Researcher: How does an antibody grip a surface crowded with acidic side chains, which are costly to pull out of water, and offering only a few nonpolar footholds?

Modeller: That is the problem at this site on a winged helix DNA-binding protein from Longibaculum muris. All structures and outcomes here are computed from predicted interfaces, not measured.

Researcher: The target sequence is: MTENKTLSNLSSVFDSATRIQIMASLTVSPLTYAQLKKICQVTDGKLFRHIDKLIEEGFIEFEKERNDDIKYKRHTIYQLTETGRDTFQQFMKLLMESMI

The starting antibody Fv is: VH: QVQLTESGPGLVAPSQSLSITCTVSGFSLTIHAIHWVRQPPGKGLEWLVVIDQKGKEYYNSALKSRLSISKDNSKSQVFLKMNSLQTDDTAMYYCARGIIMLYWGQGTTLTVSS VL: DIELTQSPATLSVTPGDSVSLSCRASQSVSNSLHWYQQKSHESPRLLIKYASLPSSGIPSRFSGSGSGTDFTLSINSVETEDFGMYFCQQSRKPPYTFGGGTKLEIK

Folding the sequences together gives this model.
């Protein structure tokens, strides 16, 4: 009928608790870099790598109105894409199904 | 540097189909979503559809049965198609980039008239 | 679908007046509400993003407030260049609907 997806093969994005936390938080509201850092309680280096992965996979997006201002980095706003929203909904559905 | 340019047929007869192209420059379609918005003469803005970085599409529910969107990342082009045109589809058609539609094209006029 | 209702439909004012434009959402959009200005024969221009954050280069006389369902665009001391249409739009969930607009015109 349709291709079967499992939690383990839906996306490598979900191999990280931090990336799951980022996506879950963004289902509620768009968030700034500073807000994500506070929620996830990770170093900038780790957060950058997680954000880069999410952007590469097309799950989140951002908009800057100015080129590469350091203070603008802290105020950069991230939002789920249509792909990110849809895939996270599939993840949540599969997770709930595992709970019987 | 960021530019979006719409091109289309201008005048189309009722019941025919529309094909409009948004050609973009200064950015990649692999990292930015594109939206289509229309505006009938003297009226407000109506959101039509988005295609995201990975090609996921979401349509205005009232128009979903008549709309389709696609893109060619290598040509930097996004294509809007609309079937079964009626006179009330007469409007300016815009493409726009971004979460908050910061960048807009100049628009292209479609007139649907016999 | 989330409906956005803008009021009033038309505001007639004299330059120098201060005005407020309302946008009400049929369900919560949190802070994902944006304001655009459109002058005759032009594409829309982003004024305020995420309810209250001015877009780059927007004059300080423009400000936005609100959260959830009730939002306001304020123009402090209207200038002649401000006349035109103002639209709100939500980006909380698709379809990413616009309000019907408020026309700001000279009295």
């Amino acid at each position: 009928m349709t291709e079967n997806k499992t939690l383990s093969n839906l996306s490598s994005v979900f191999d990280s608790a931090t990336r799951i936390q980022i996506m879950a938080s963004l289902t509620v509201s768009p968030l700034t870099y500073a807000q994500l850092k506070k929620i996830c309680q990770v170093t900038d280096g780790k957060l950058f790598r997680h954000i880069d992965k999410l952007i590469e996979e097309g799950f989140i997006e951002f908009e800057k109105e100015r080129n590469d201002d350091i203070k603008y980095k802290r105020h950069t706003i991230y939002q789920l894409t249509e792909t990110g929203r849809d895939t996270f909904q599939q993840f949540m559905k599969l997770l709930m199904e595992s709970m019987i | 540097q960021v530019q979006l340019t719409e091109s289309g047929p201008g005048l189309v007869a009722p019941s025919q189909s529309l094909s409009i192209t948004c050609t973009v420059s200064g950015f990649s379609l692999t990292i930015h979503a594109i939206h289509w918005v229309r505006q009938p003469p003297g009226k407000g803005l109506e959101w039509l559809v988005v295609i995201d970085q990975k090609g996921k599409e979401y349509y205005n529910s009232a128009l979903k049965s008549r709309l389709s969107i696609s893109k060619d990342n290598s040509k930097s082009q996004v294509f809007l198609k609309m079937n079964s045109l009626q006179t009330d589809d007469t409007a300016m058609y815009y493409c726009a980039r971004g979460i908050i539609m910061l960048y807009w094209g100049q628009g292209t006029t479609l007139t649907v008239s016999s | 679908d989330i409906e956005l209702t803008q009021s009033p439909a038309t505001l007639s004012v004299t330059p120098g007046d201060s005005v407020s434009l309302s946008c009400r959402a049929s369900q919560s959009v949190s802070n994902s509400l944006h304001w655009y200005q459109q002058k005759s024969h032009e594409s829309p221009r982003l004024l305020i993003k995420y309810a209250s954050l001015p877009s780059s280069g927007i004059p300080s006389r423009f400000s936005g407030s609100g959260s959830g369902t009730d939002f306001t665009l304020s123009i402090n001391s209207v200038e002649t260049e401000d006349f035109g249409m103002y639209f709100c739009q939500q980006s909380r969930k698709p379809p990413y609907t616009f309000g019907g607009g408020t026309k700001l015109e000279i009295k």

How do they meet?

Modeller: H: and L: mark the heavy and light chains, each numbered sequentially; unprefixed residues are the target's. H:R97 and L:K49 form salt bridges with E63 and E65 in a loop, against which H:I99 and H:L102 also rest. H:D52 hydrogen-bonds to the backbone of helical residues E82 and T83. Each design is compared with the parent, the best design so far.

Researcher: Does H:L102→Q outperform the starting design?

Modeller: No, it is predicted to underperform. Leucine lies against E63 and E65, whereas glutamine only grazes E63 and K64, and L:S55 and L:S56 lose their hydrogen bonds to E65. Even glutamates have nonpolar stems, which leucine probably covers better.

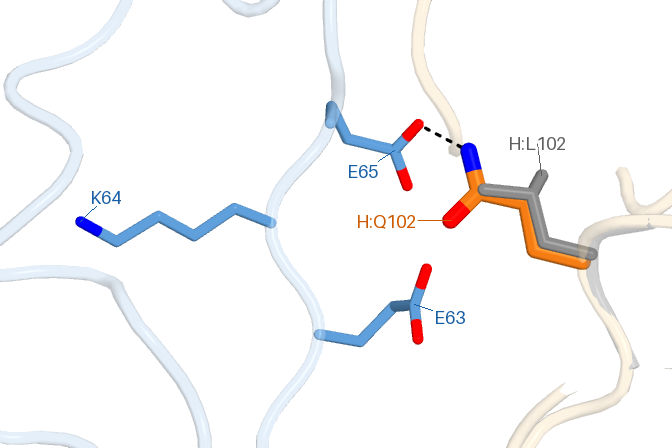
H:L102→Q near E63, K64 and E65, with the old side chain gray, the new one orange and target residues blue. Each close-up shows one of several predicted models, with close polar atoms joined by dashes; the discussion ignores those that don't recur across predictions.

Researcher: Should H:Y58→N/L:P94→Y bind worse than the parent?

Modeller: Yes, it is expected to. The new light-chain tyrosine meets E82, which proline only skimmed, while H:58 stays at its margin. However, H:V50 and H:D52 lose their packing against E82, and H:K56 against T83. The ring may crowd its neighbours, though neither mutation is tested alone.

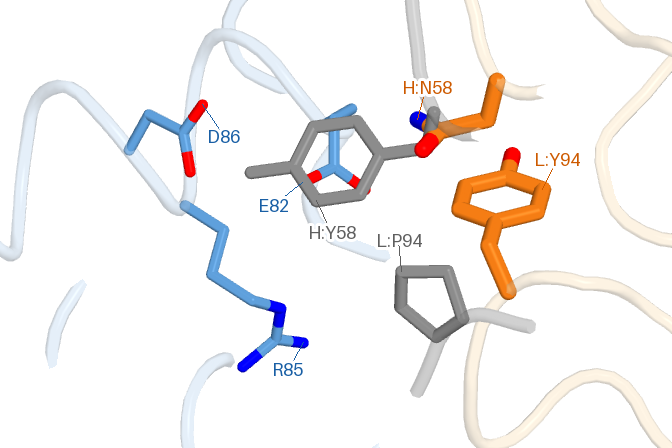
H:Y58→N/L:P94→Y with E82, R85 and D86.

Researcher: Does H:H32→Y/H:I99→P lose or gain affinity?

Modeller: It gains predicted affinity and becomes the parent. Proline keeps isoleucine's contacts with E61, F62 and Q79 and adds E63; tyrosine, like histidine, only brushes the target loop. Hydrogen bonds appear from H:R97 to the K64 backbone and from L:Y50 to Q79. Proline may stiffen CDR-H3 in a useful shape, but the credit belongs to the pair.

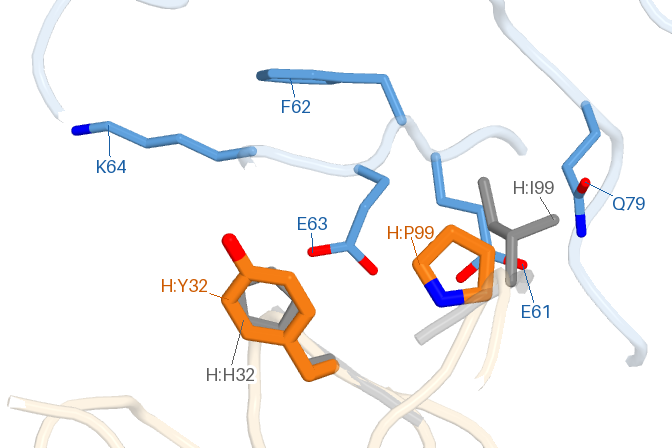
H:H32→Y/H:I99→P with E61, F62, E63, K64 and Q79.

Researcher: Would swapping in H:G98→D improve our hit?

Modeller: No, it is a large predicted setback. Glycine sits at the edge of E63, and with aspartate the antibody cannot be reliably placed. A new side chain may strain CDR-H3 or repel nearby glutamates, but there are no dependable contacts to check.

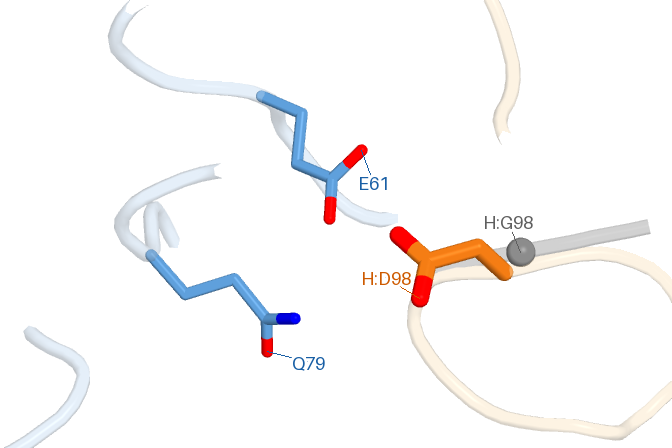
H:G98→D with E61 and Q79.

Researcher: Is it correct that L:S55→T/L:R92→M outperforms the parent?

Modeller: No, predicted binding is on par, so the parent stays. Threonine loses serine's hydrogen bond to E65, and L:S56 stops packing there. Methionine trades arginine's bond to the T27 backbone for nonpolar contact with V28, which may offset the losses.

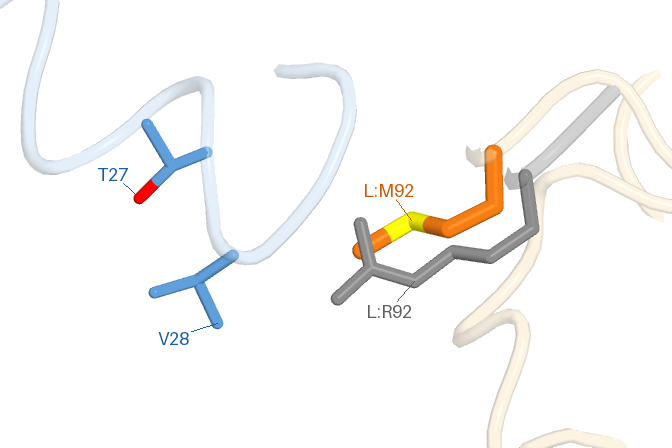
L:R92→M with T27 and V28.

Researcher: Should we expect weaker binding from H:I100→L/L:Y50→R?

Modeller: Yes, far weaker in the model, with a different binding orientation. L:Y50 covered P30 and I77 and bonded to Q79; arginine instead lies against F62, while H:100 moves from E63 to E56. Added positive charge apparently guarantees nothing on this acidic surface.

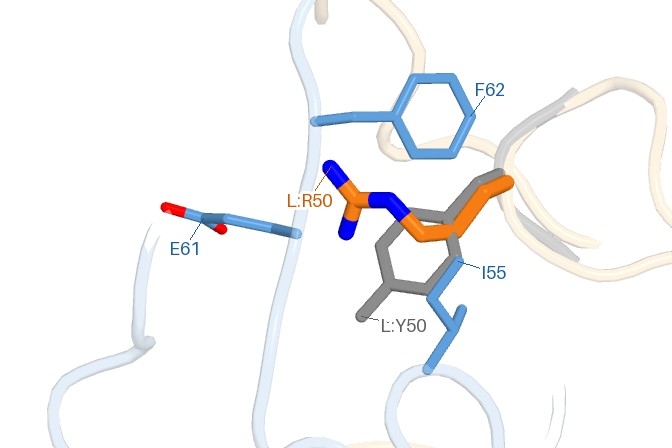
L:Y50→R with I55, E61 and F62, the parent overlaid on this design's pose.

Researcher: Is affinity lost or gained with H:Q53→Y?

Modeller: Predicted affinity is lost. Glutamine's hydrogen bond to E61 gives way to bonds with the I55 and I60 backbones and packing against I55 and G58. The light chain gains contacts too, but H:V50 and H:D52 loosen their hold on E82, including a backbone bond. That anchor may matter more than the additions.

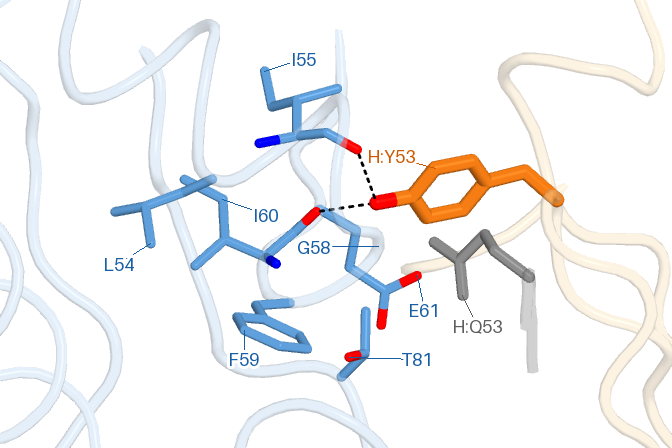
H:Q53→Y with I55, G58, I60 and E61.

Researcher: Would H:D52→E be an improvement?

Modeller: Yes, a predicted improvement, and it is carried forward. Glutamate keeps aspartate's bonds to T83 and to the E82 and T83 backbone, whose amides can welcome a carboxylate even on an acidic target. H:Y58 now bonds to D86 and L:P94 meets E82, while the H:Q53 bond to E61 and some packing by H:V50 and H:K54 disappear. The longer reach may let the neighbours settle better.

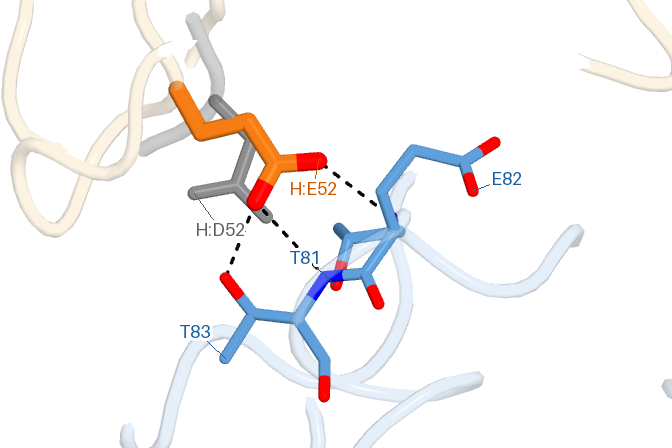
H:D52→E with T81, E82 and T83.

Researcher: Does H:Y32→L outperform this new parent?

Modeller: No, it is computed to underperform badly. Tyrosine only skims F62 and K64, yet with leucine the antibody shifts, leaving that residue loosely near E57, F59 and T83. L:S55 and L:S56 lose contacts with E65. Tyrosine's light contacts don't explain so large a drop; its ring may support the antibody's own loops.

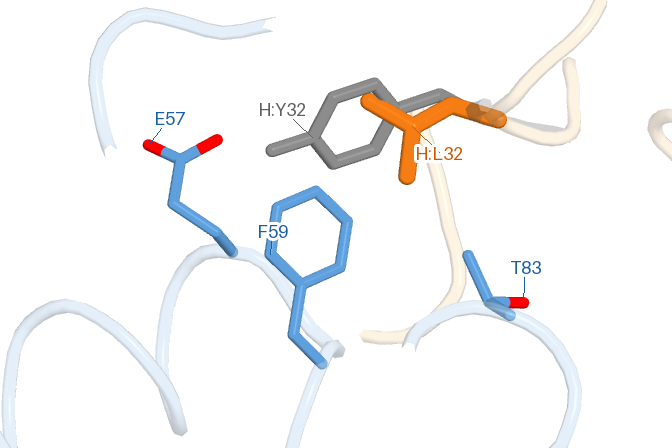
H:Y32→L with E57, F59 and T83, the parent overlaid on this design's pose.

Researcher: Should H:Y58→E/L:S32→G bind worse?

Modeller: Yes, far worse by prediction, and it docks differently. Tyrosine's packing against E82 and bond to D86 vanish, as does serine's slight contact with P30, and neither replacement holds a partner. Repulsion of the new glutamate by E82 and D86 is plausible, though glycine may contribute.

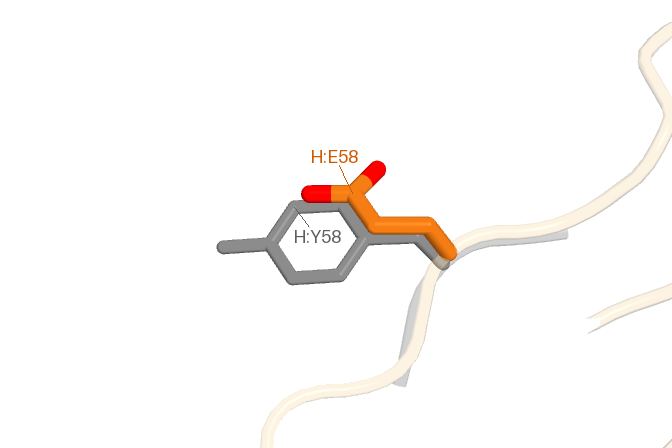
H:Y58→E, with the parent overlaid on this design's pose.

Researcher: Does H:R97→K/H:I100→E gain or lose affinity?

Modeller: It loses much of its predicted affinity, and no trustworthy binding arrangement emerges. In the parent, arginine pairs with E63 and bonds to the K64 backbone, while isoleucine rests against E63. Lysine may not bridge both partners, and glutamate would bring like charge toward E63; either could be responsible.

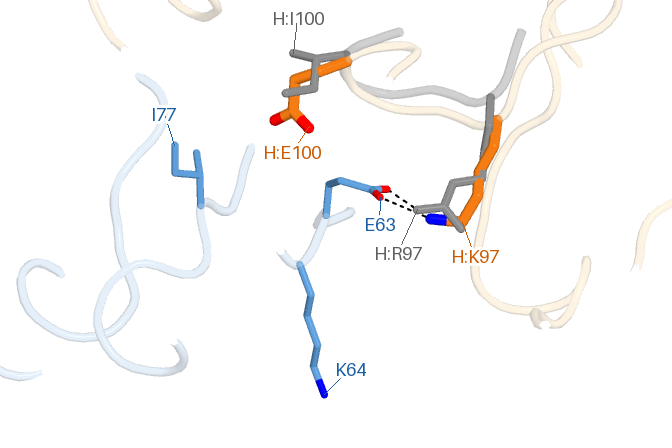
H:R97→K/H:I100→E with E63, K64 and I77.

Researcher: Would switching to L:Y50→V/L:Y96→Q improve the hit?

Modeller: No, it is modelled as a lateral change and is not kept. Valine still covers P30 and I77 but cannot bond to Q79, and glutamine gives up L:Y96's hold on E82. H:R97 also loses its K64 bond. New packing against I77 by H:I100 and L:K49 may compensate.

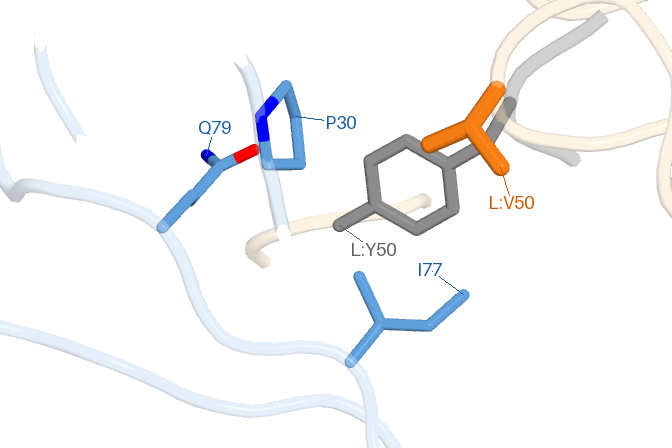
L:Y50→V with P30, I77 and Q79.

Researcher: Can we say H:K54→P/L:R92→I outperforms the parent?

Modeller: No, it underperforms in the prediction. Proline meets G58 and T83 but lacks lysine's E57 contact and E56 backbone bond. Isoleucine removes a positive charge near R85, yet forfeits arginine's backbone bonds to T27 and V28. H:Q53 and H:Y58 gain backbone bonds, but H:E52 comes close to E61, and that repulsion may add to the cost.

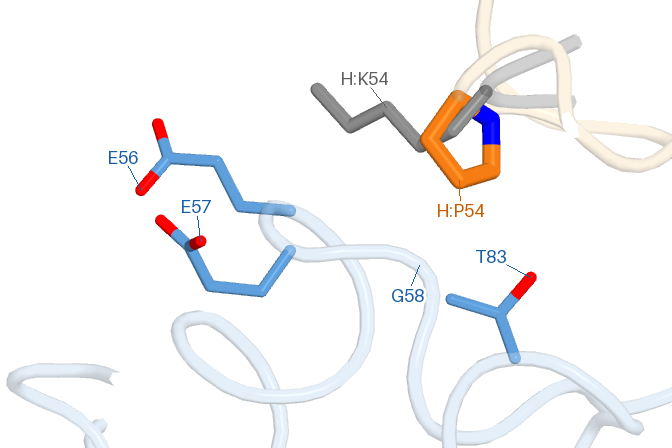
H:K54→P with E56, E57, G58 and T83.

Researcher: Should H:L102→H/L:Y50→Q bind less well than the parent?

Modeller: Yes, it is expected to bind far less well, with no dependable placement on the target. Polar side chains replace both the leucine against E63 and E65 and the tyrosine over P30 and I77. Lost nonpolar packing is a likely cause, though the two effects cannot be separated.

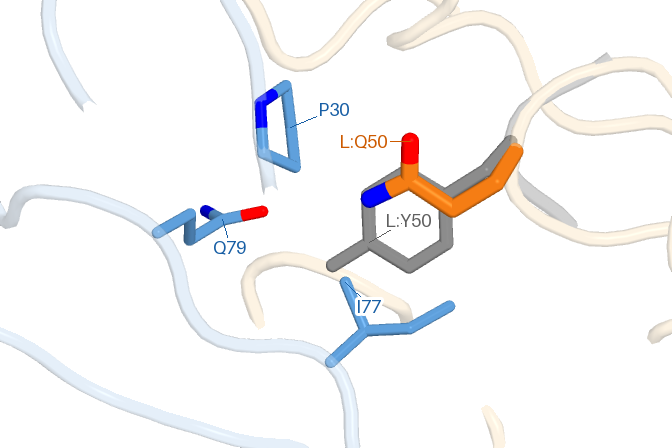
L:Y50→Q with P30, I77 and Q79, this design overlaid on the parent's pose.

Researcher: Does L:S32→Y/L:S91→G lose or gain affinity?

Modeller: It gains computed affinity and is kept. Serine at L:32 hardly reached P30, whereas tyrosine lies against both P30 and Q79, and L:N31 joins it on P30. Glycine gives up a faint Q79 contact, perhaps making room for the ring, though neither mutation is isolated. H:Q53 regains its E61 bond, while H:P99 loses its E63 packing and L:R92 its backbone bonds.

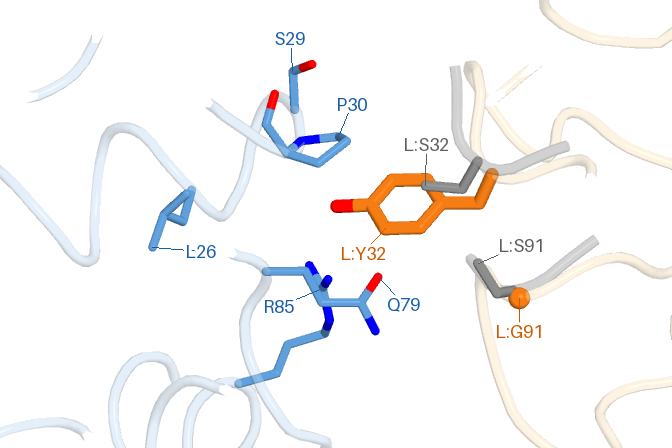
L:S32→Y/L:S91→G with L26, S29, P30, Q79 and R85.

Researcher: Which design is best overall?

Modeller: The one carrying H:H32→Y/H:D52→E/H:I99→P/L:S32→Y/L:S91→G. It is predicted to bind far better than the start, with a confidently modelled interface. Its sequence is: VH: QVQLTESGPGLVAPSQSLSITCTVSGFSLTIYAIHWVRQPPGKGLEWLVVIEQKGKEYYNSALKSRLSISKDNSKSQVFLKMNSLQTDDTAMYYCARGPIMLYWGQGTTLTVSS VL: DIELTQSPATLSVTPGDSVSLSCRASQSVSNYLHWYQQKSHESPRLLIKYASLPSSGIPSRFSGSGSGTDFTLSINSVETEDFGMYFCQQGRKPPYTFGGGTKLEIK

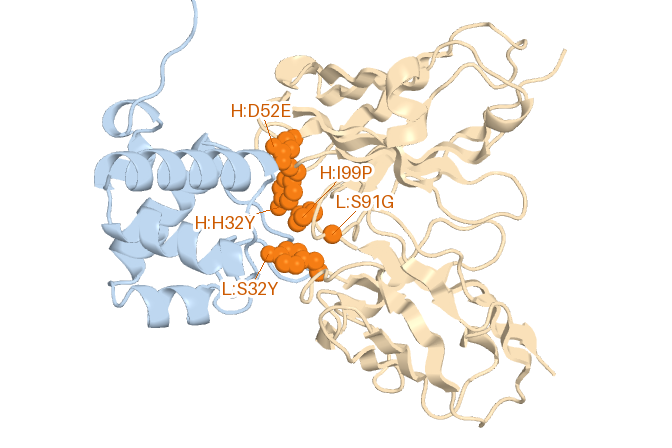
The final complex, with the target pale blue, the binder pale orange and side chains that differ from the start as orange spheres.

Researcher: What does this target want from a binder?

Modeller: The predictions favor holding three patches. Along the loop from E61 to E65, keep H:R97 and L:K49 as positive partners, with nonpolar packing from H:P99, H:I100 and H:L102, glycine at H:98, and a ring at H:32 beside F62. At the helix, they favor a carboxylate at H:52 for the E82 and T83 backbone, preferably glutamate, flanked by H:Q53, H:K54 and H:Y58. Around P30, I77 and Q79, they favor tyrosine at L:32 together with glycine at L:91, and a hydrophobic surface at L:50, whether tyrosine or valine.

They disfavor new acids beside the target's carboxylates, polar replacements at H:102 or L:50, and a bulky ring at H:53, although several of these lessons rest on paired mutations. New contacts seem to help only when the existing anchors largely stay in place.